# A nanobody against an Actinoplanes acyl dehydratase

The surface this nanobody covers on its target, an acyl dehydratase from Actinoplanes, is mostly a stretch near the N-terminus, where a proline-rich loop runs into a strand. A helix lies on one side and another strand on the other.

Target sequence: MSSVEFPPLIRTIELPDMIAYAGATWDWHRLHYDAGYLSDHGLDRPVVDGQVFGAYLAIALRGWFGPAAVITDLSFRFRSLVFAGETIRCLGEPRRLDATTAEMDLRVEVADDGRLAVAPASATVRLP

Starting nanobody: EVQLVESGGGLVQAGGSLRLSCVASGIPIGNNQMAWYRQPPGNERDWVATIYRTTIEYADSVKGRFTVSRDNAKNTLYLQMNSLEPEDTATYYCWDQDALIWGQGTLVTVSS

This is the structural model for those sequences.
């Protein structure tokens, strides 16, 4: 299926975004914000919470298919750490696309070096 | 009221150029992911290009011929279309990924 292209969702994840996520989920692991803790563990930037990539994939799907579309299934596997300040690209290709249903293969790449933050990932979307 | 209004479409001969504008009102677009789409006659709406901050990506069919830019002071997104081909004939739409709103479209017709 070479004719349907979806734009990547592009996001630069900054520390304020990560703090908002921690507040919304009440997940305050020190890896996500604490400079001293990071230094003790050999890291120089806060680590993005891997669960947030589900939210970014959902945002991408809503942008591709519109606000009336319903995500009925979303799964993903985290592969690589992403750090504060990095830019991600959420990518999708249709495995099946008809008038009522989209089945999508998904991934999340880090734009700077092309490494995979999330792969594999998939979703099923019911189209209105 | 939030609106996206496209302009600049028209009739152009193959090989020619057009510049489309999308003026946004009621919402600042400078930090939003914006896109151009096009709908050829009788066909589905196809993605053309997207911009987020300084990152720009293009669909394969338009790479090297089309250029996206944004003027945040004018709250305006642009699409410069060069080396136009009859296959580029379509209604061109501006899309705001964050606000989930479409413009009304501007028709581009490329004659051979």
């Amino acid at each position: 299926m070479s004719s349907v292209e979806f734009p990547p969702l592009i996001r630069t994840i900054e520390l304020p975004d990560m703090i908002a996520y921690a507040g919304a989920t009440w997940d305050w692991h020190r890896l996500h914000y604490d400079a001293g803790y990071l230094s003790d563990h050999g890291l120089d930037r806060p680590v993005v919470d891997g669960q947030v990539f589900g939210a970014y994939l959902a945002i991408a799907l809503r942008g591709w298919f519109g606000p009336a579309a319903v995500i009925t299934d979303l799964s993903f596997r985290f592969r690589s750490l992403v750090f504060a300040g990095e830019t991600i690209r959420c990518l999708g290709e249709p495995r099946r696309l008809d008038a009522t249903t989209a089945e999508m293969d998904l991934r999340v790449e880090v734009a700077d070096d092309g490494r995979l933050a999330v792969a594999p990932a998939s979703a099923t979307v019911r189209l209105p | 009221e939030v609106q996206l209004v496209e302009s600049g479409g028209g009739l152009v001969q193959a090989g020619g150029s057009l510049r489309l504008s999308c003026v946004a009102s009621g919402i600042p677009i400078g930090n939003n992911q914006m896109a151009w789409y096009r709908q050829p006659p009788g066909n589905e709406r196809d993605w053309v290009a997207t911009i987020y901050r300084t990152t720009i990506e293009y669909a394969d069919s338009v790479k090297g011929r089309f250029t996206v830019s944004r003027d945040n002071a004018k709250n305006t997104l642009y699409l410069q279309m060069n080396s136009l081909e009859p296959e580029d004939t379509a209604t061109y739409y501006c899309w705001d990924q964050d606000a989930l709103i479409w413009g009304q479209g501007t028709l581009v017709t490329v004659s051979s």

Residues are numbered sequentially along each chain, not by an antibody scheme. All structures and binding effects here come from computation, with none measured. Each variant is compared with its parent, the best design so far, and mutations always refer to the binder.

At the start, the binder's Gln33, in CDR1, hydrogen-bonds to the target's Arg11 and to the backbone of Pro8 and Ile10. Framework Trp47 covers target residues Glu5 to Pro8. CDR2 lies along the strand, while CDR3 reaches the helix at Ile59 and Gly63.

## The N-terminal strand and its charged neighbors

The first variant combines Thr50Tyr, Arg53His, Gln97Tyr and Leu100Tyr, and the predicted effect on binding is strongly negative. In the parent, Thr50 rests on the target's Pro7, Arg53 pairs with Glu14, Gln97 touches Leu9 and the Ile59 backbone, and Leu100 meets Arg62. The variant has no reliable placement. The added rings may crowd the interface, and a mostly neutral histidine is a poor partner for glutamate, but these causes cannot be separated.

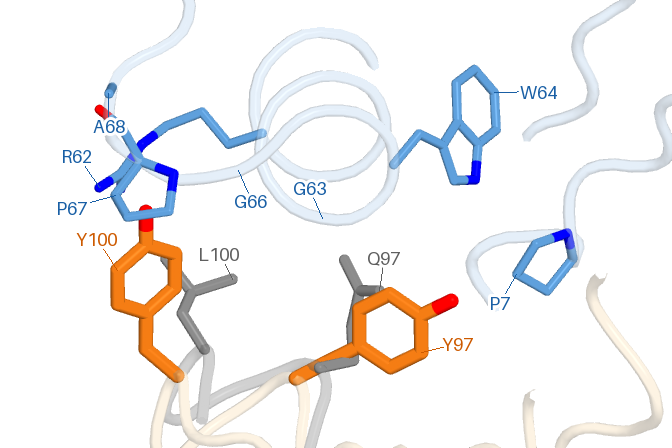
Leu100Tyr and Gln97Tyr on the parent's pose near target Pro7, Arg62 and Gly63, with old side chains gray, new ones orange and target residues blue. The close-ups each come from a single predicted structure, whose polar contacts are dashed; the discussion ignores those that don't recur across predictions.

It seems that Pro28Ile with Gln33Glu is very unfavorable to predicted binding. Pro28 has no lasting contact, so suspicion falls on Gln33. Its amide can both donate and accept hydrogen bonds along the target's strand, whereas a charged glutamate cannot donate to a backbone carbonyl. The complex is too uncertain to confirm this reading.

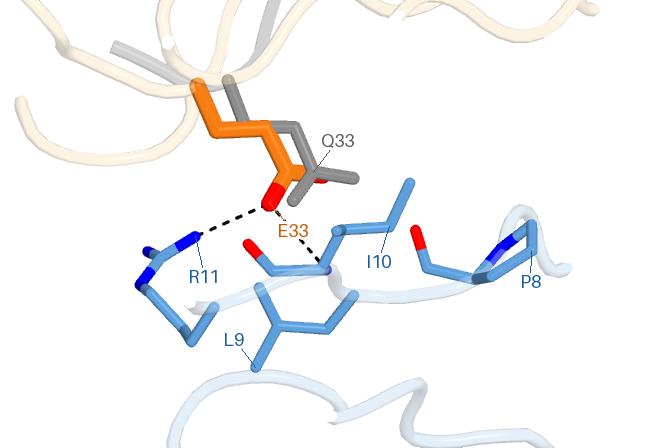
Gln33Glu beside target Pro8, Leu9, Ile10 and Arg11.

Applied to the parent, Tyr52Phe with Asp98Asn strongly disfavors modelled binding. The binder's Tyr52 lies against the target's Ile10 and Arg11, and its Asp98 forms a salt bridge with that same arginine. The mutations look conservative, but one removes a hydroxyl and the other a charge. No dependable pose emerges, and either loss could be responsible.

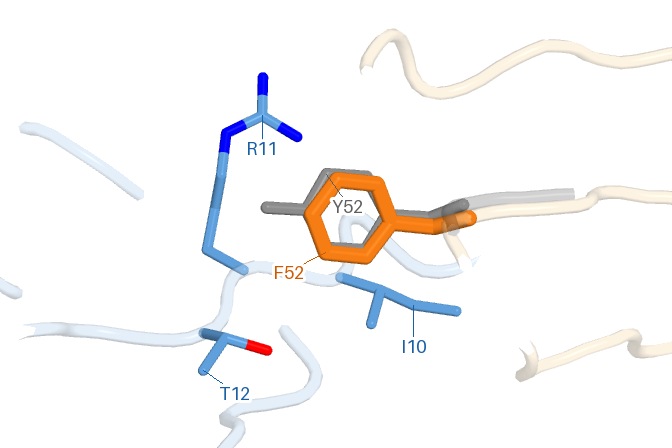
Tyr52Phe beside target Ile10, Arg11 and Thr12.

For Tyr52Ile, Arg53His, Glu57Lys and Ala59Ile together, the prediction is much weaker binding, with no settled arrangement. The parent's Glu57 pairs with the target's Arg89, so lysine would bring like charges together. The ring at 52 and the firm charge at 53 go too, while the binder's Ala59 only grazes target Glu5. No single mutation can take the blame.

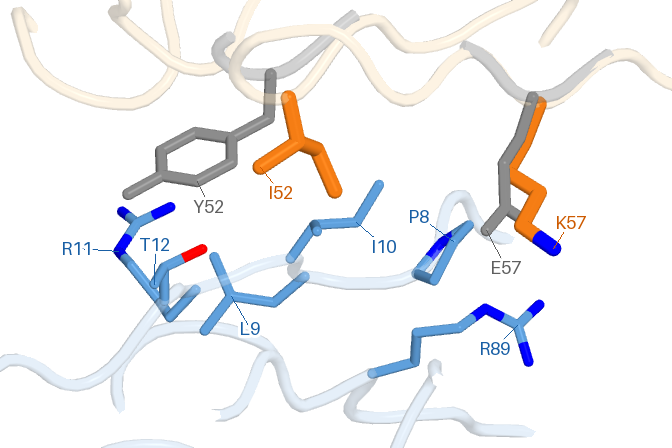
Glu57Lys and Tyr52Ile on the parent's pose, near target Pro8, Ile10, Arg11 and Arg89.

The computed effect of Tyr52Glu alone is strongly negative. A glutamate might be expected to suit the target's Arg11, yet the variant finds no convincing way to dock. Tyrosine offers a broad face to Ile10 and Arg11, and a flexible acid probably cannot replace it. A nearby opposite charge does not guarantee a good substitution.

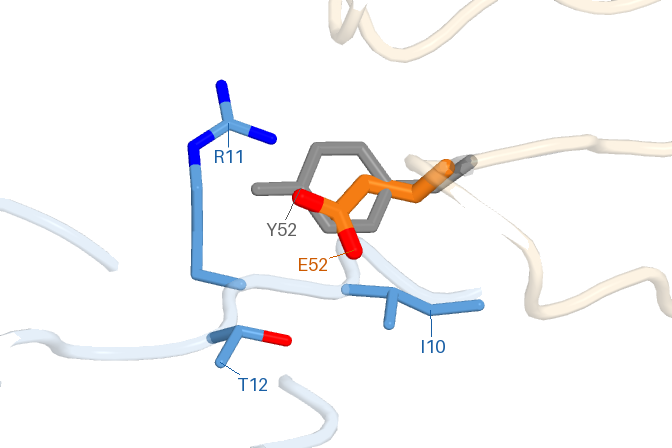
Tyr52Glu next to target Ile10, Arg11 and Thr12.

## CDR2 near the target's Pro8 and Arg89

It seems that Glu57Tyr is unfavorable to predicted binding. The tyrosine keeps glutamate's contacts with the target's Pro8 and Ile10, but the salt bridge to Arg89 becomes a hydrogen bond. Elsewhere, the binder's Thr50 leaves target Pro7, and its Asp60 no longer sits close to the like charge of Glu5. The larger side chain may be nudging the binder out of its fit.

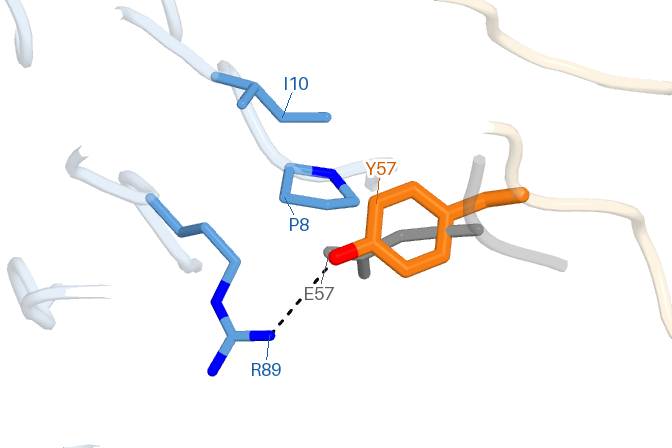
Glu57Tyr among target Pro8, Ile10 and Arg89.

Applied to the parent, Glu57Tyr with Gln97Tyr sharply disfavors computed binding. Unlike Glu57Tyr alone, this pair leaves the pose unresolved, which suggests an added cost at 97. Glutamine there touches the target's Leu9 and hydrogen-bonds to the Ile59 backbone. Tyrosine may push its hydroxyl into a spot with no room or partner for it.

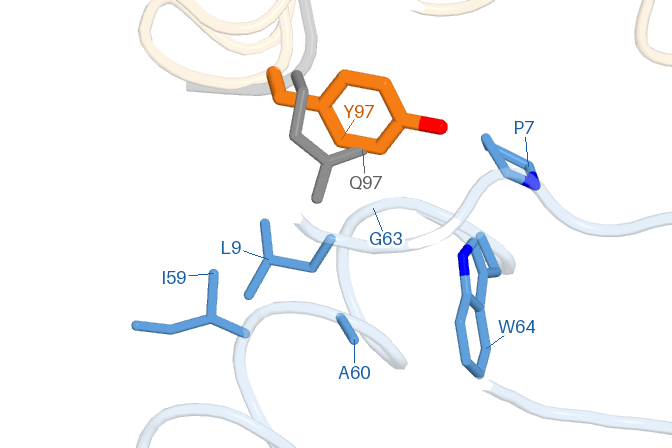
Gln97Tyr on the parent's pose, near target Leu9, Ile59, Gly63 and Trp64.

With Gln33Trp, Glu57Trp, Gln97Thr and Leu100Ser, predicted binding is far weaker than the parent's. Bulky indoles replace polar residues facing the target's strand and Arg89, while the side chains facing the helix shrink. Losing the hydrogen bonds of Gln33 is a plausible cause, but without a trustworthy pose it remains one of several.

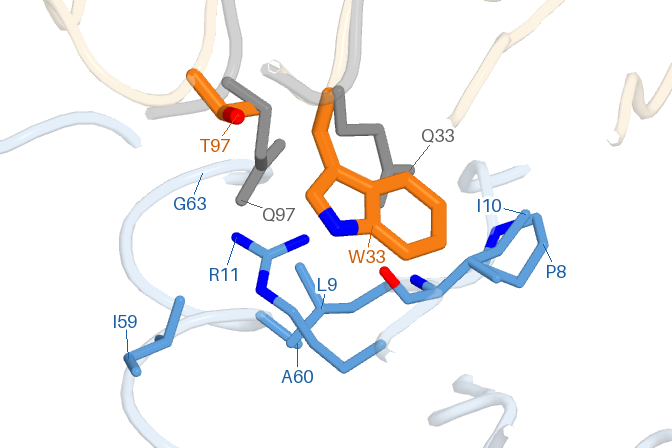
Gln33Trp and Gln97Thr on the parent's pose, near target Pro8 to Arg11, Ile59 and Gly63.

The modelled effect of Ile56Thr is positive, and this variant becomes the parent. Neither residue at this CDR2 position holds a steady contact with the target. The binder's Asp60 gains packing against target Glu5, but that hardly explains the result. A smaller, more polar side chain may help indirectly, through the way the loop sits.

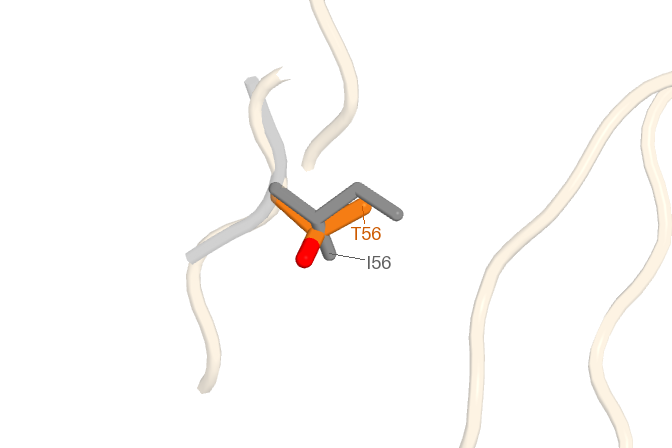
Ile56Thr, with no target residue near enough to draw.

It seems that Glu57Trp, placed in this new parent, is highly unfavorable to computed binding. The indole touches the target's Ile10, giving up Pro8 and the salt bridge to Arg89. The binder's Tyr37 picks up target Gly63 and Trp64, but Gln33 loses its hydrogen bond to Arg11, and Trp47 slips off Phe6 and Pro8. As with tyrosine, bulk at 57 appears to disturb contacts well beyond the mutation.

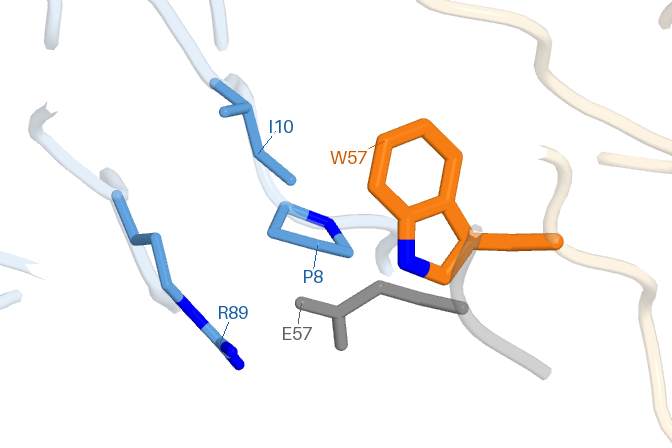
Glu57Trp beside target Pro8, Ile10 and Arg89.

## Between the strand and the helix

Applied to the parent, Gly30Glu, Asn32Arg, Gln33Glu and Gln97Glu heavily disfavor predicted binding, and the binder's position becomes uncertain. Residues 30 and 32 have no regular partner on the target. Both glutamines, however, hydrogen-bond to its backbone and lie against Leu9. Charging them could leave carboxylates partly buried among carbonyls and hydrocarbon, although neither change is tested alone.

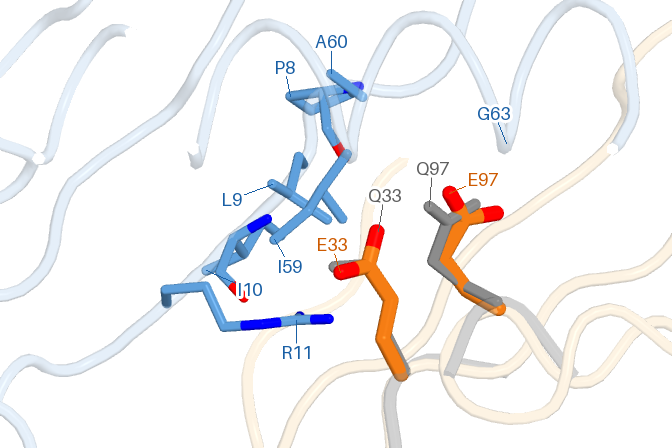
Gln33Glu and Gln97Glu on the parent's pose, near target Leu9, Ile10, Arg11 and Ile59.

The prediction for Tyr52Gly, Arg53His, Gln97Glu and Asp98Ser is much weaker binding, with no credible complex. In this parent, Tyr52 also hydrogen-bonds to the backbone of the target's Thr12. The variant removes that side chain and the charges that pair with Glu14 and Arg11, and it places an acid beside Leu9. Any of these could be costly.

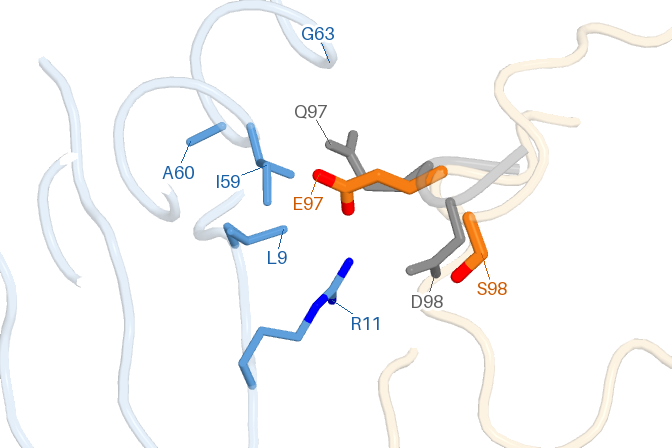
Gln97Glu and Asp98Ser on the parent's pose, near target Leu9, Arg11 and Ile59.

The computed effect of Thr50Ser, Tyr52Asp, Thr55Ile and Leu100Phe is strongly negative. The parent's Thr50 and Thr55 touch the target's Pro7 and Ile10 respectively, while Leu100 now only skims Arg62, Gly63 and Pro67. The variant cannot be placed with confidence. An acid at 52 echoes Tyr52Glu and might suffice to explain this, so we learn little about the other positions.

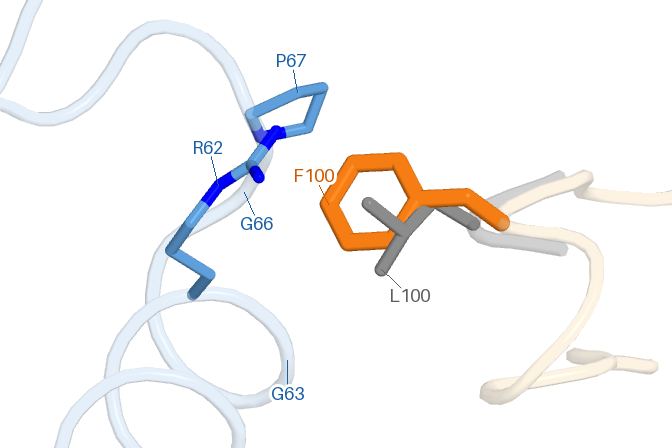
Leu100Phe on the parent's pose, near target Arg62, Gly63 and Pro67.

It seems that Gln97Phe with Leu100Asn is favorable to predicted binding, and both are carried forward. Phe97 gives up glutamine's backbone hydrogen bond and packs against the target's Leu9, Ile59 and Gly63. Asn100 merely brushes Pro67. The gain comes even though the binder's Gln33 loses contact with Leu9 and Tyr52 loses its bond to Thr12.

A glycine leaves a flat patch on a helix, which a ring can cover, and phenylalanine has no hydroxyl to accommodate. That makes Phe97 the likelier contributor, though the two mutations are never separated.

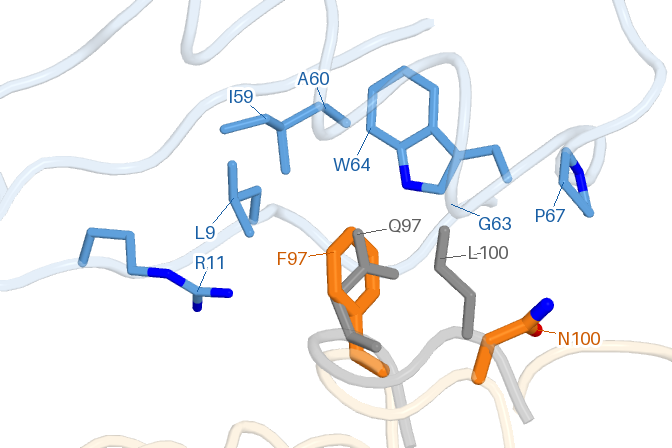
Gln97Phe and Leu100Asn near target Leu9, Ile59, Gly63 and Pro67.

## The Thr87 edge and the CDR loops

Applied to the parent, Thr55Tyr strongly disfavors modelled binding. Threonine touches only the target's Ile10, while tyrosine also reaches Thr87 and Ala111 and hydrogen-bonds to Arg89. But the whole binder shifts. Its Gln33, Trp95 and Phe97 gain contacts, while Trp47 comes away from target Glu5, Phe6 and Pro7. In this setting, the ring apparently fits only at the expense of the framework's hold.

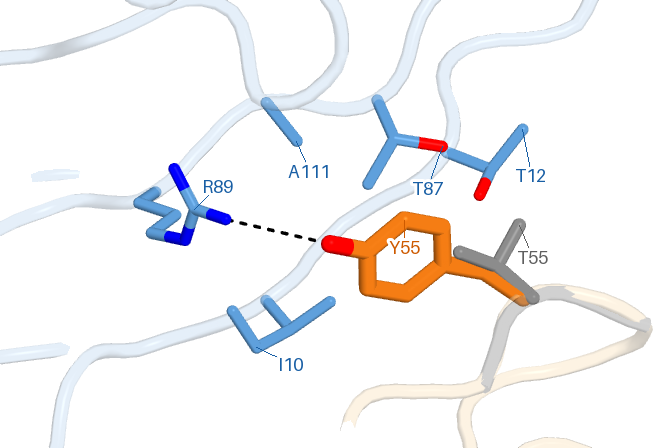
Thr55Tyr with the parent laid onto the new pose, near target Ile10, Thr87, Arg89 and Ala111.

For Ile29Phe, predicted binding is essentially unchanged, so the parent stays. Neither side chain at this CDR1 position engages the target steadily. The binder's Tyr52 regains its hydrogen bond to the Thr12 backbone and Phe97 loses touch with target Ile59, small changes that may offset each other.

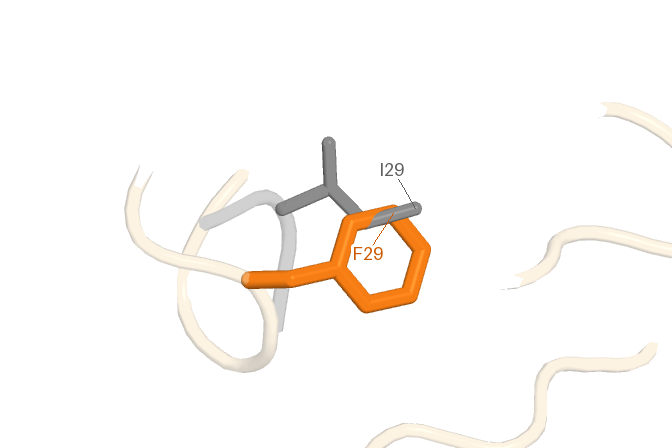
Ile29Phe, with no target residue close enough to show.

The computed effect of Pro28Thr, Ile29Phe, Thr55Tyr and Glu57Gly together is positive, and this variant becomes the parent. Residues 28 and 29 stay clear of the target. Tyr55 packs against the target's Ile10, Thr87, Ala111 and Asp112, and hydrogen-bonds to Thr87 and Asp112. Gly57 gives up the contacts with Pro8 and Arg89. Meanwhile the binder's Thr50 reaches Pro8, Tyr52 and Arg53 hydrogen-bond to Thr12, and Trp47 keeps its place.

The same tyrosine that is costly alone thus belongs to an improved design. Removing the side chain at 57 plausibly lets CDR2 settle around it, although a role for the CDR1 mutations cannot be excluded. The salt bridge to Arg89 is evidently dispensable here.

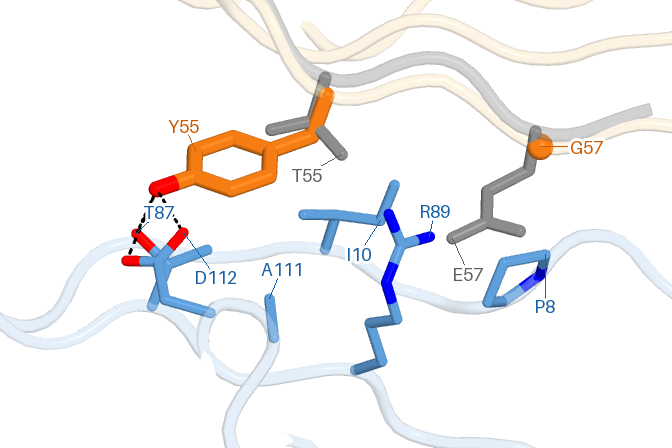
Thr55Tyr and Glu57Gly near target Pro8, Ile10, Thr87, Arg89 and Asp112.

It seems that Tyr52Leu with Phe97Ala is very unfavorable to predicted binding, and no clear pose survives. Leucine cannot make tyrosine's hydrogen bond to the target's Thr12 and offers less surface to Ile10 and Arg11. Alanine is too short to span Leu9, Ile59 and Gly63. Both losses probably matter, in unknown proportions.

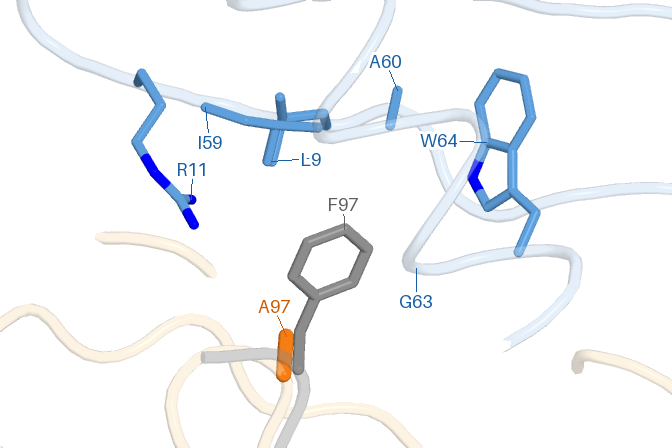
Phe97Ala on the parent's pose, near target Leu9, Ile59 and Gly63.

## The whole interface

The best design carries Pro28Thr, Ile29Phe, Thr55Tyr, Ile56Thr, Glu57Gly, Gln97Phe and Leu100Asn. It is predicted to bind far better than the starting nanobody, and its modelled interface is well defined.

Final nanobody: EVQLVESGGGLVQAGGSLRLSCVASGITFGNNQMAWYRQPPGNERDWVATIYRTYTGYADSVKGRFTVSRDNAKNTLYLQMNSLEPEDTATYYCWDFDANIWGQGTLVTVSS

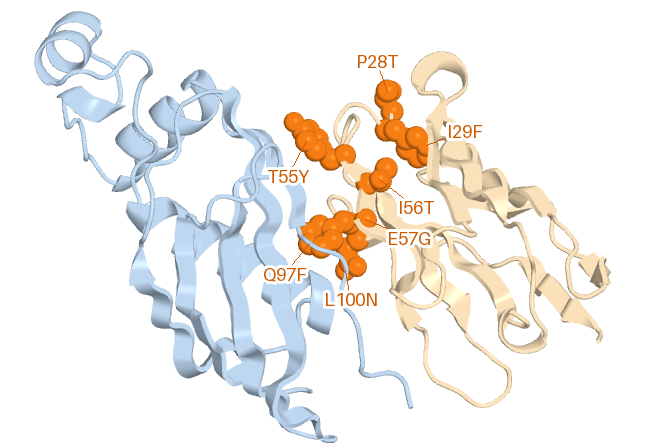
The final complex, with the target pale blue, the binder pale orange and side chains that differ from the start as orange spheres.

The predictions favor a binder that follows the target from Glu5 to Glu14. Trp47 and Thr50 cover the proline-rich loop, Gln33 supplies a neutral amide to the strand backbone, and Tyr52 lays its ring along Ile10 to Thr12. Arg53 and Asp98 provide opposite charges for the target's Glu14 and Arg11. Among these positions, only 52 is tested alone, so the case for the rest is less direct.

On the helix side, the favored design keeps Trp95 against Gly63 and adds a nonpolar ring at 97, over Leu9 and Ile59. On the other side, it has threonine at 56, whose backbone hydrogen-bonds to the target's Arg89, and a tyrosine at 55 reaching Thr87 and Asp112, accompanied by glycine at 57.

The predictions argue against an acid at 52, large rings at 57, and Tyr55 introduced on its own. Less firmly, they discourage replacing Gln33 or putting an acid, a tyrosine or a small side chain at 97. Above all, they favor new contacts that leave Trp47 seated on the N-terminal loop.